Interviewer: A methionine sits among charged residues on a helical face of Maestro heat-like repeat family member 5, from Pipridae. That face is the target for a 79-residue minibinder.

The target sequence is: MLAELLQFVVGRDEKRMRKEVWRALVPLLFRMSDQVPSVAKASREALLAAAELLKWKTLKHLLQRERLWELGACLLQNSRSRAEDFIHQSLPYLQDPQANVRLAAVRFIGLITRRLREQTTESQADILSALQPLEKDWDISVSSLAARTTSILRSPCVQQRPRGLLRALRCCWP

The starting binder is: SDKELKELLEKVLKKAGNKKSAKEIIKKIVKKIKEIKKSGAKDSESIEEILKLAKKLGSKLNSRSNPELKLLPVAYLFR

Co-folded model of the target and the binder:
Amino acid sequence: MLAELLQFVVGRDEKRMRKEVWRALVPLLFRMSDQVPSVAKASREALLAAAELLKWKTLKHLLQRERLWELGACLLQNSRSRAEDFIHQSLPYLQDPQANVRLAAVRFIGLITRRLREQTTESQADILSALQPLEKDWDISVSSLAARTTSILRSPCVQQRPRGLLRALRCCWP
Amino acid sequence: SDKELKELLEKVLKKAGNKKSAKEIIKKIVKKIKEIKKSGAKDSESIEEILKLAKKLGSKLNSRSNPELKLLPVAYLFR
């Protein structure tokens, strides 16, 4: 594992380096919500460096202008095939000790399942199982969002194009 | 795994120019990441330490020409 990362330092496998950078995007997104300001700032700087490495102009632009509420949507727009991976990366953060991080994970999972529901059908049981304890989370923002996200996931959701309300919420679900 | 780690340190040291200080920073990063993964505790203090060490390593390895150096410890930590 560490050997592979240091091989990127010597420039022998650029393709593998990009793969590892892709796997860091979701953790960095969530650590931007870390309650320790130095961690949040360092996570934003790392995510900006990742955007530069991946030559991802839209992501870089959003980070530079601090339009942070749009970062989740940006990740999904260019990464539809990664929906299952993003879910698997996000699920452990639902148990993070910090309410801020748990809330960020619920938001991102909710966004994935609303925009890419057909790509996450096989994970729906795992998502609902992971969200259930959060409905009783001590933080009211977390418990409220978990309950709403669970309710939406359990509805027989028609894959109609969202109009009005859902379009207004495409950047973040409350 | 110790053998693989030593080979990695040697490769990084060849790139670093100041082998002693870069070697010490890499050892601290590897040790700390092993402790975090063993305990499962990714608290803010542990993450902040890794981020500080990664930034320090980048300065020792002239990270302006290799921005990947700032990202590698972070990517490995969150893997």

Designer: That methionine is the target's M17, which binder E68 and L72 rest against. Every structure and binding outcome here is computed, and none has experimental support.

Interviewer: The first step is F78L. Binder F78, on helix 4, lies against target P27 and R31. Keep it or drop it?

Designer: Drop it; predicted binding suffers. No reliable pose emerges, so perhaps the starting interface needs the ring's broad surface.

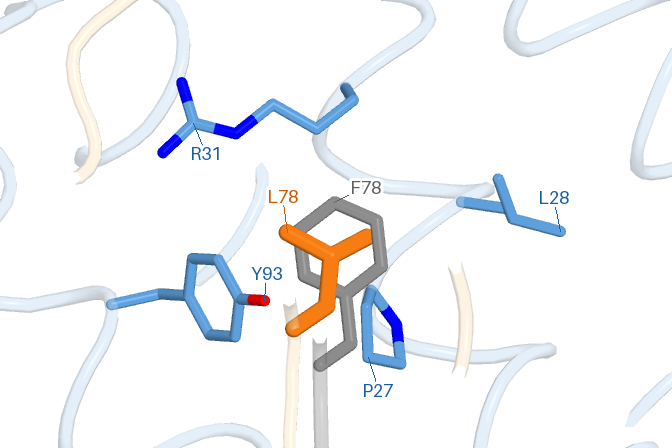
F78L near target P27, L28, R31 and Y93, with the old side chain gray, the new one orange and target residues blue. Each close-up shows one of several predicted models, with close polar atoms joined by dashes; the text follows the consensus of the predictions, so the two can differ.

Interviewer: Next come S44D, L71V and A75F together. Binder S44 hydrogen-bonds to target D34 and Q98, L71 covers target A46, A49 and A50, and A75 meets target E20. Which way does binding go?

Designer: Downward, in the prediction, with no dependable pose. Phenylalanine may crowd position 75, but no single mutation can be blamed.

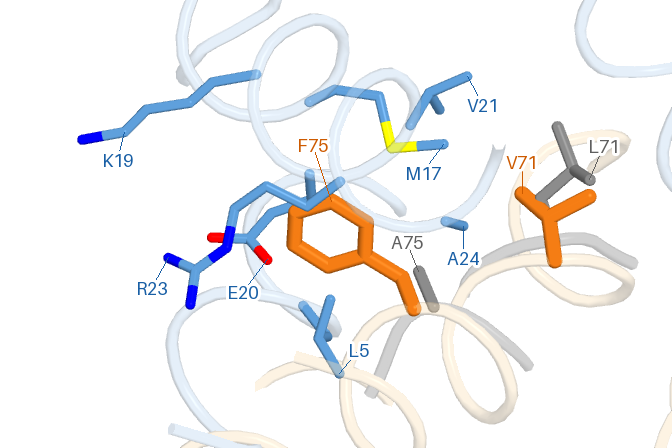
L71V and A75F laid onto the earlier pose, near target M17, E20, V21 and A24.

Interviewer: Now V30Y, I47D and L72Y. Binder V30 has no steady contact, I47 leans on target R31, and L72 on target M17. Gain, loss or wash?

Designer: A predicted loss, and the pose is uncertain. Added charge or bulk at hydrophobic contacts could each be responsible.

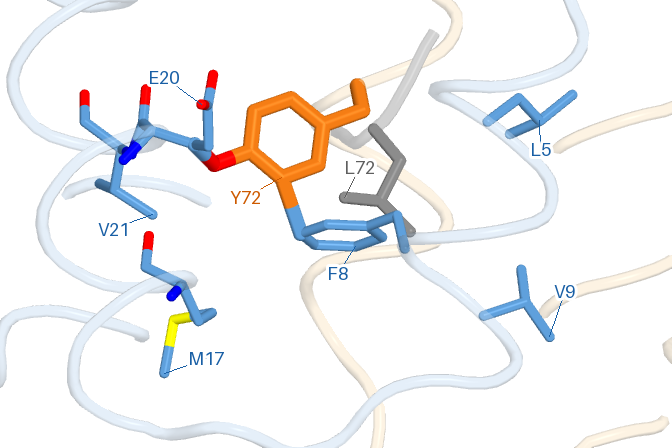
L72Y near target F8, V9, M17 and V21.

Interviewer: What about L71V alone, shortening the leucine over those target alanines? Would you keep it?

Designer: Keep it; predicted binding improves, making this the running best. Valine touches target V21, A49 and A50, and binder K70 gains A49. A shorter side chain probably lets helix 4 settle closer to this flat patch. The earlier loss therefore seems to have involved its companions.

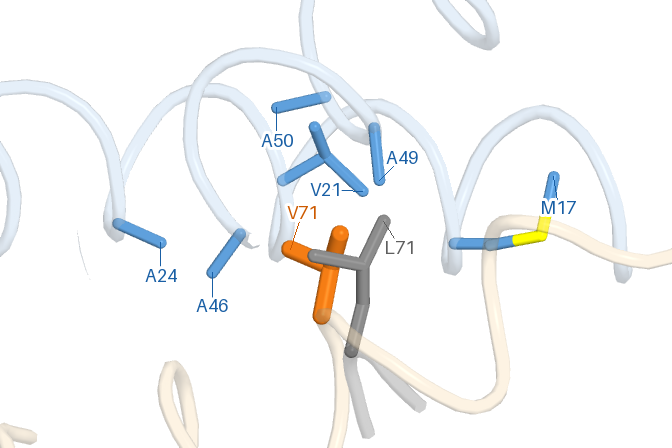
L71V near target V21, A46, A49 and A50.

Interviewer: I47V trims the helix 3 residue that rests on target R31. Where does that push binding?

Designer: Downward, as modelled. Valine loses R31 and only grazes target V39, so it is probably too short here.

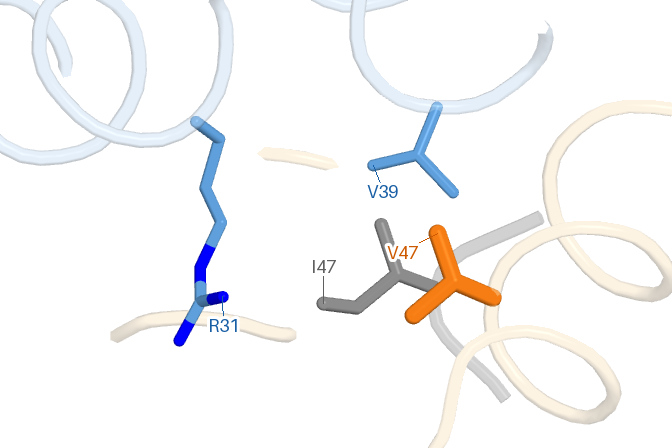
I47V near target R31 and V39.

Interviewer: A quick check on Y76T, where the binder's tyrosine just brushes target E20: gain, loss or wash?

Designer: A large predicted loss, leaving no trustworthy pose. That faint contact doesn't explain it. Threonine favors helices less, so it might unsettle helix 4.

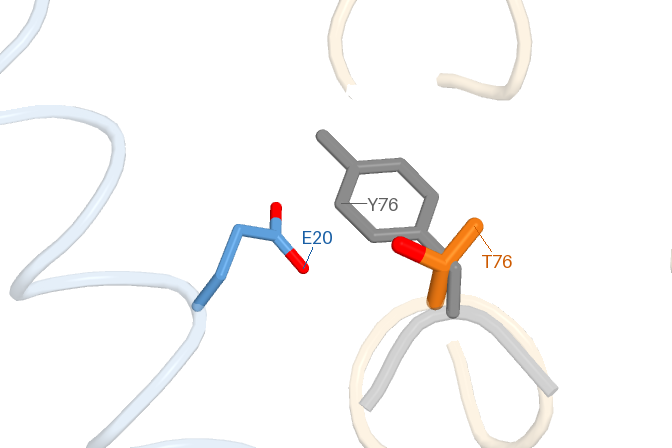
Y76T near target E20.

Interviewer: Binder L51, on helix 3, sits against target A42. Does L51M stay or go?

Designer: It stays in the running best, with better predicted binding. Methionine keeps A42 and adds target S43, likely because its flexible chain reaches farther along the surface.

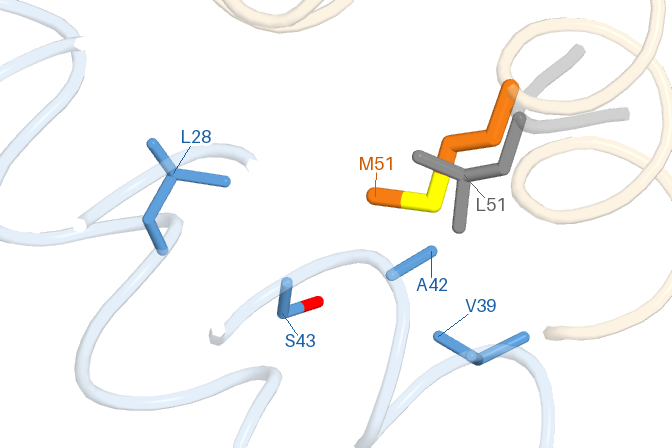
L51M near target V39, A42 and S43.

Interviewer: Take K19P, S44D and P67R together. Binder K19 has no lasting contact, S44 started out by target D34, V36 and Q98, and P67 touches target A49 and L53. Up or down?

Designer: Up, the prediction says, and all three carry forward. The pose shifts. Binder D44 hydrogen-bonds to target S38, including its backbone, R67 adds a salt bridge to target E52, and P19 stays off the target. Binder L8 gains target E20 and K42 pairs with target D34, while I47 and E48 lose earlier contacts. The new polar pairings may help, but the credit can't be divided.

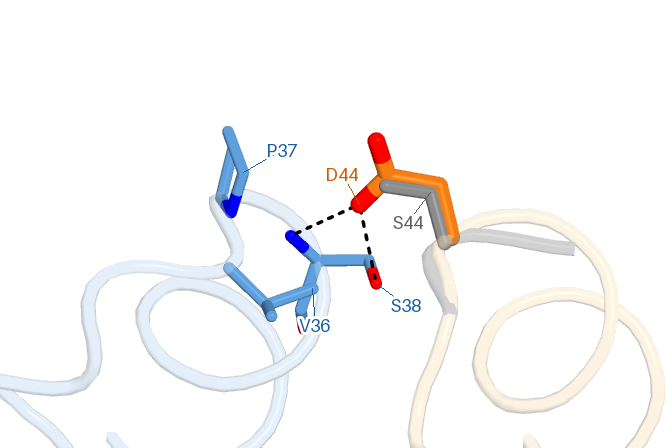
S44D near target V36, P37 and S38, with the old binder laid onto the new pose.

Interviewer: L72R puts a charge where the binder's leucine meets target M17. Gain, loss or wash?

Designer: A heavy predicted loss. Arginine forms a salt bridge with target E20, but leaves M17 for target E4, L5 and F8. The binder shifts, and its helix 1 loses target R16 and E20. The new ion pair apparently cannot replace the hydrophobic fit.

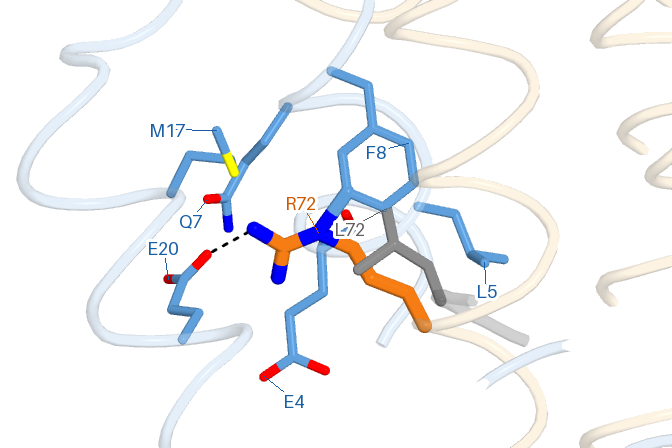
L72R near target E4, L5, F8, M17 and E20.

Interviewer: Then D44M, R67I and K70E. Binder D44 holds target S38, R67 pairs with target E52, and K70 lies on target A49. Keep or drop?

Designer: Drop them; predicted binding suffers badly and no clear pose remains. The set removes side chains that made polar bonds and puts an acid near target E52, any of which could contribute.

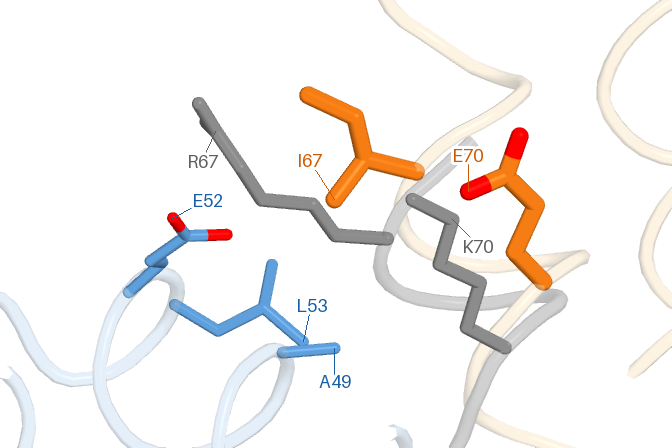
R67I and K70E laid onto the earlier pose, near target A49, E52 and L53.

Interviewer: Binder R64 only skims target E14 and L53. In which direction does R64Y move binding?

Designer: Sharply downward, by prediction, even though tyrosine settles against L53. The contacts don't account for that, though the positive charge near E14 may have mattered.

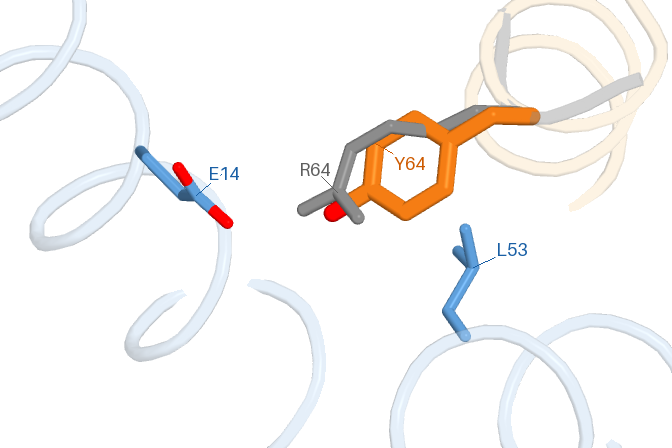
R64Y near target E14 and L53.

Interviewer: On helix 1, binder K11 forms a salt bridge with target D13 and lies close to target R16. Is K11I a gain, loss or wash?

Designer: A predicted gain, and the new running best. Isoleucine rests against D13, and binder V12 picks up target M17. Relieving repulsion from R16 and adding nonpolar surface plausibly outweigh the lost bridge.

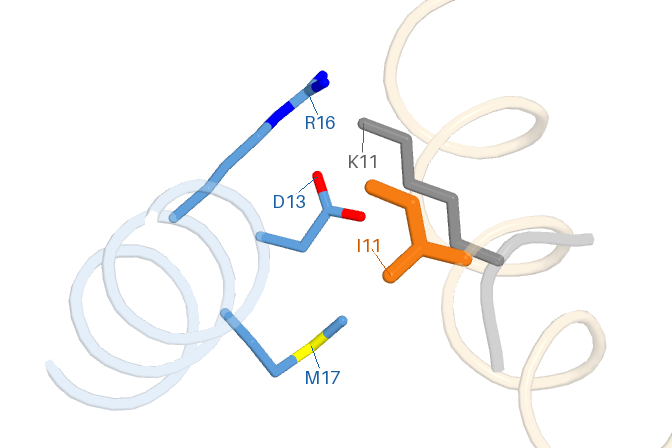
K11I near target D13, R16 and M17.

Interviewer: Consider F78L on this background. Binder F78 now contacts target R31 and V39, and its backbone hydrogen-bonds to target Y93. Keep or drop?

Designer: Either way; predicted binding hardly shifts, so the running best retains F78. Leucine preserves those contacts, though others slip, including binder V74 on target L28. The interface may now depend less on the ring than it did at the start.

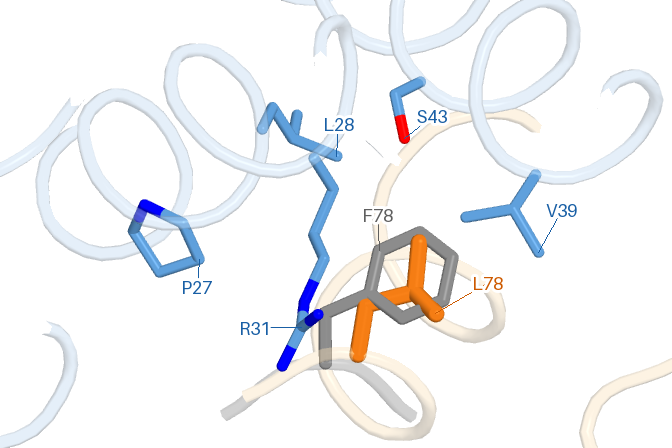
F78L near target P27, R31 and V39.

Interviewer: E7D shortens the binder acid that pairs with target R16. Which way does it push binding?

Designer: Nowhere much, as computed, and E7 remains. Aspartate scarcely reaches R16, suggesting that this salt bridge contributes little.

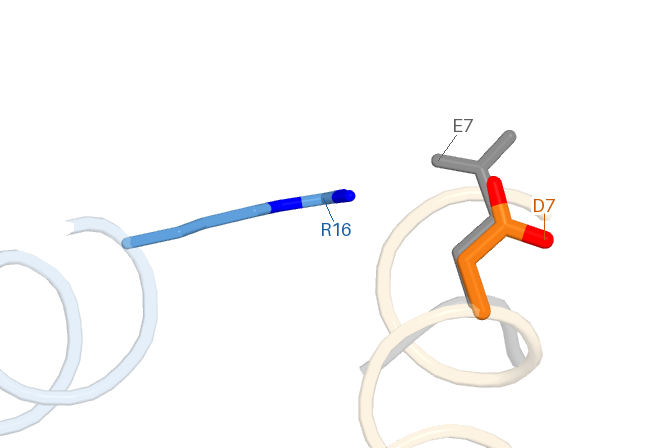
E7D near target R16.

Interviewer: Now E4Q, D43E and V71K. Binder E4 pairs with target R23 near target E20, D43 grazes target V36 and S38, and V71 covers target A49 and A50. Gain, loss or wash?

Designer: A large predicted loss, without a credible pose. Burying lysine against alanines is a plausible cause, but this step doesn't isolate it.

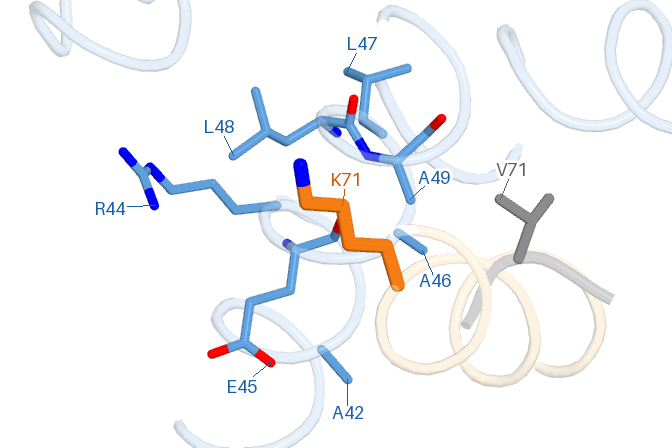
V71K laid onto the earlier pose, near target E45, A46 and A49.

Interviewer: Binder R79, at the chain's end, bridges to target E20 but lies near target R23. Would you keep R79Y?

Designer: Keep it; predicted binding improves. Tyrosine lies against target R23 and P27 and hydrogen-bonds to the backbone of target A24. Binder Y76 gains a hydrogen bond to R23, although binder K42 loses target D34. A neutral ring probably suits this spot by covering the proline without repelling the arginine.

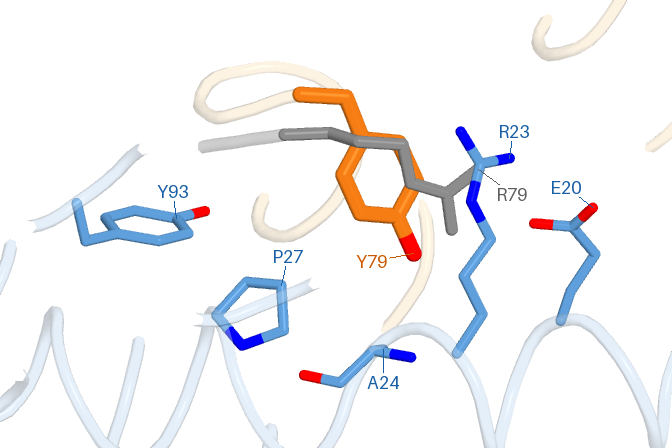
R79Y near target E20, R23, A24 and P27.

Interviewer: Which design is best overall?

Designer: That one, carrying K11I, K19P, S44D, L51M, P67R, L71V and R79Y. Its modelled interface is confident, and its predicted binding is far better than the start's.

Its sequence is: SDKELKELLEIVLKKAGNPKSAKEIIKKIVKKIKEIKKSGAKDDESIEEIMKLAKKLGSKLNSRSNRELKVLPVAYLFY

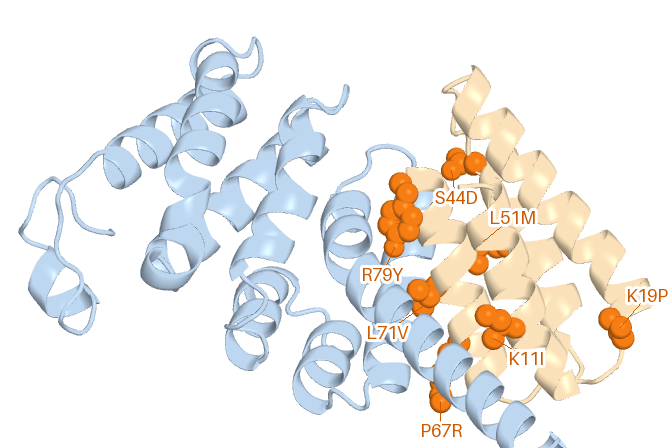
The final complex, with the target pale blue, the binder pale orange and side chains that differ from the start as orange spheres.

Interviewer: So what does this target want from a binder?

Designer: The predictions favor a nonpolar center carried by helix 4: compact valine at binder 71 over target A46, A49 and A50, leucine at 72 on target M17, and V74 and A75 against target L28 and A24. Beyond those, they favor tyrosines at 76 and 79 around target R23. Position 78 suits phenylalanine, with leucine tolerated only in the later design.

On either side, they favor isoleucine at binder 11 near target M17, isoleucine at 47 and methionine at 51. At the rim, binder D44 meets target S38 and binder R67 meets target E52, though those mutations are supported only as part of a group.

They argue against arginine at 72, shortening 47, threonine at 76 and tyrosine at 64, and they prefer neutral side chains at 11 and 79, next to the target's arginines. Here a salt bridge is worth giving up when it brings like charges together and a nonpolar or aromatic side chain can fill the space.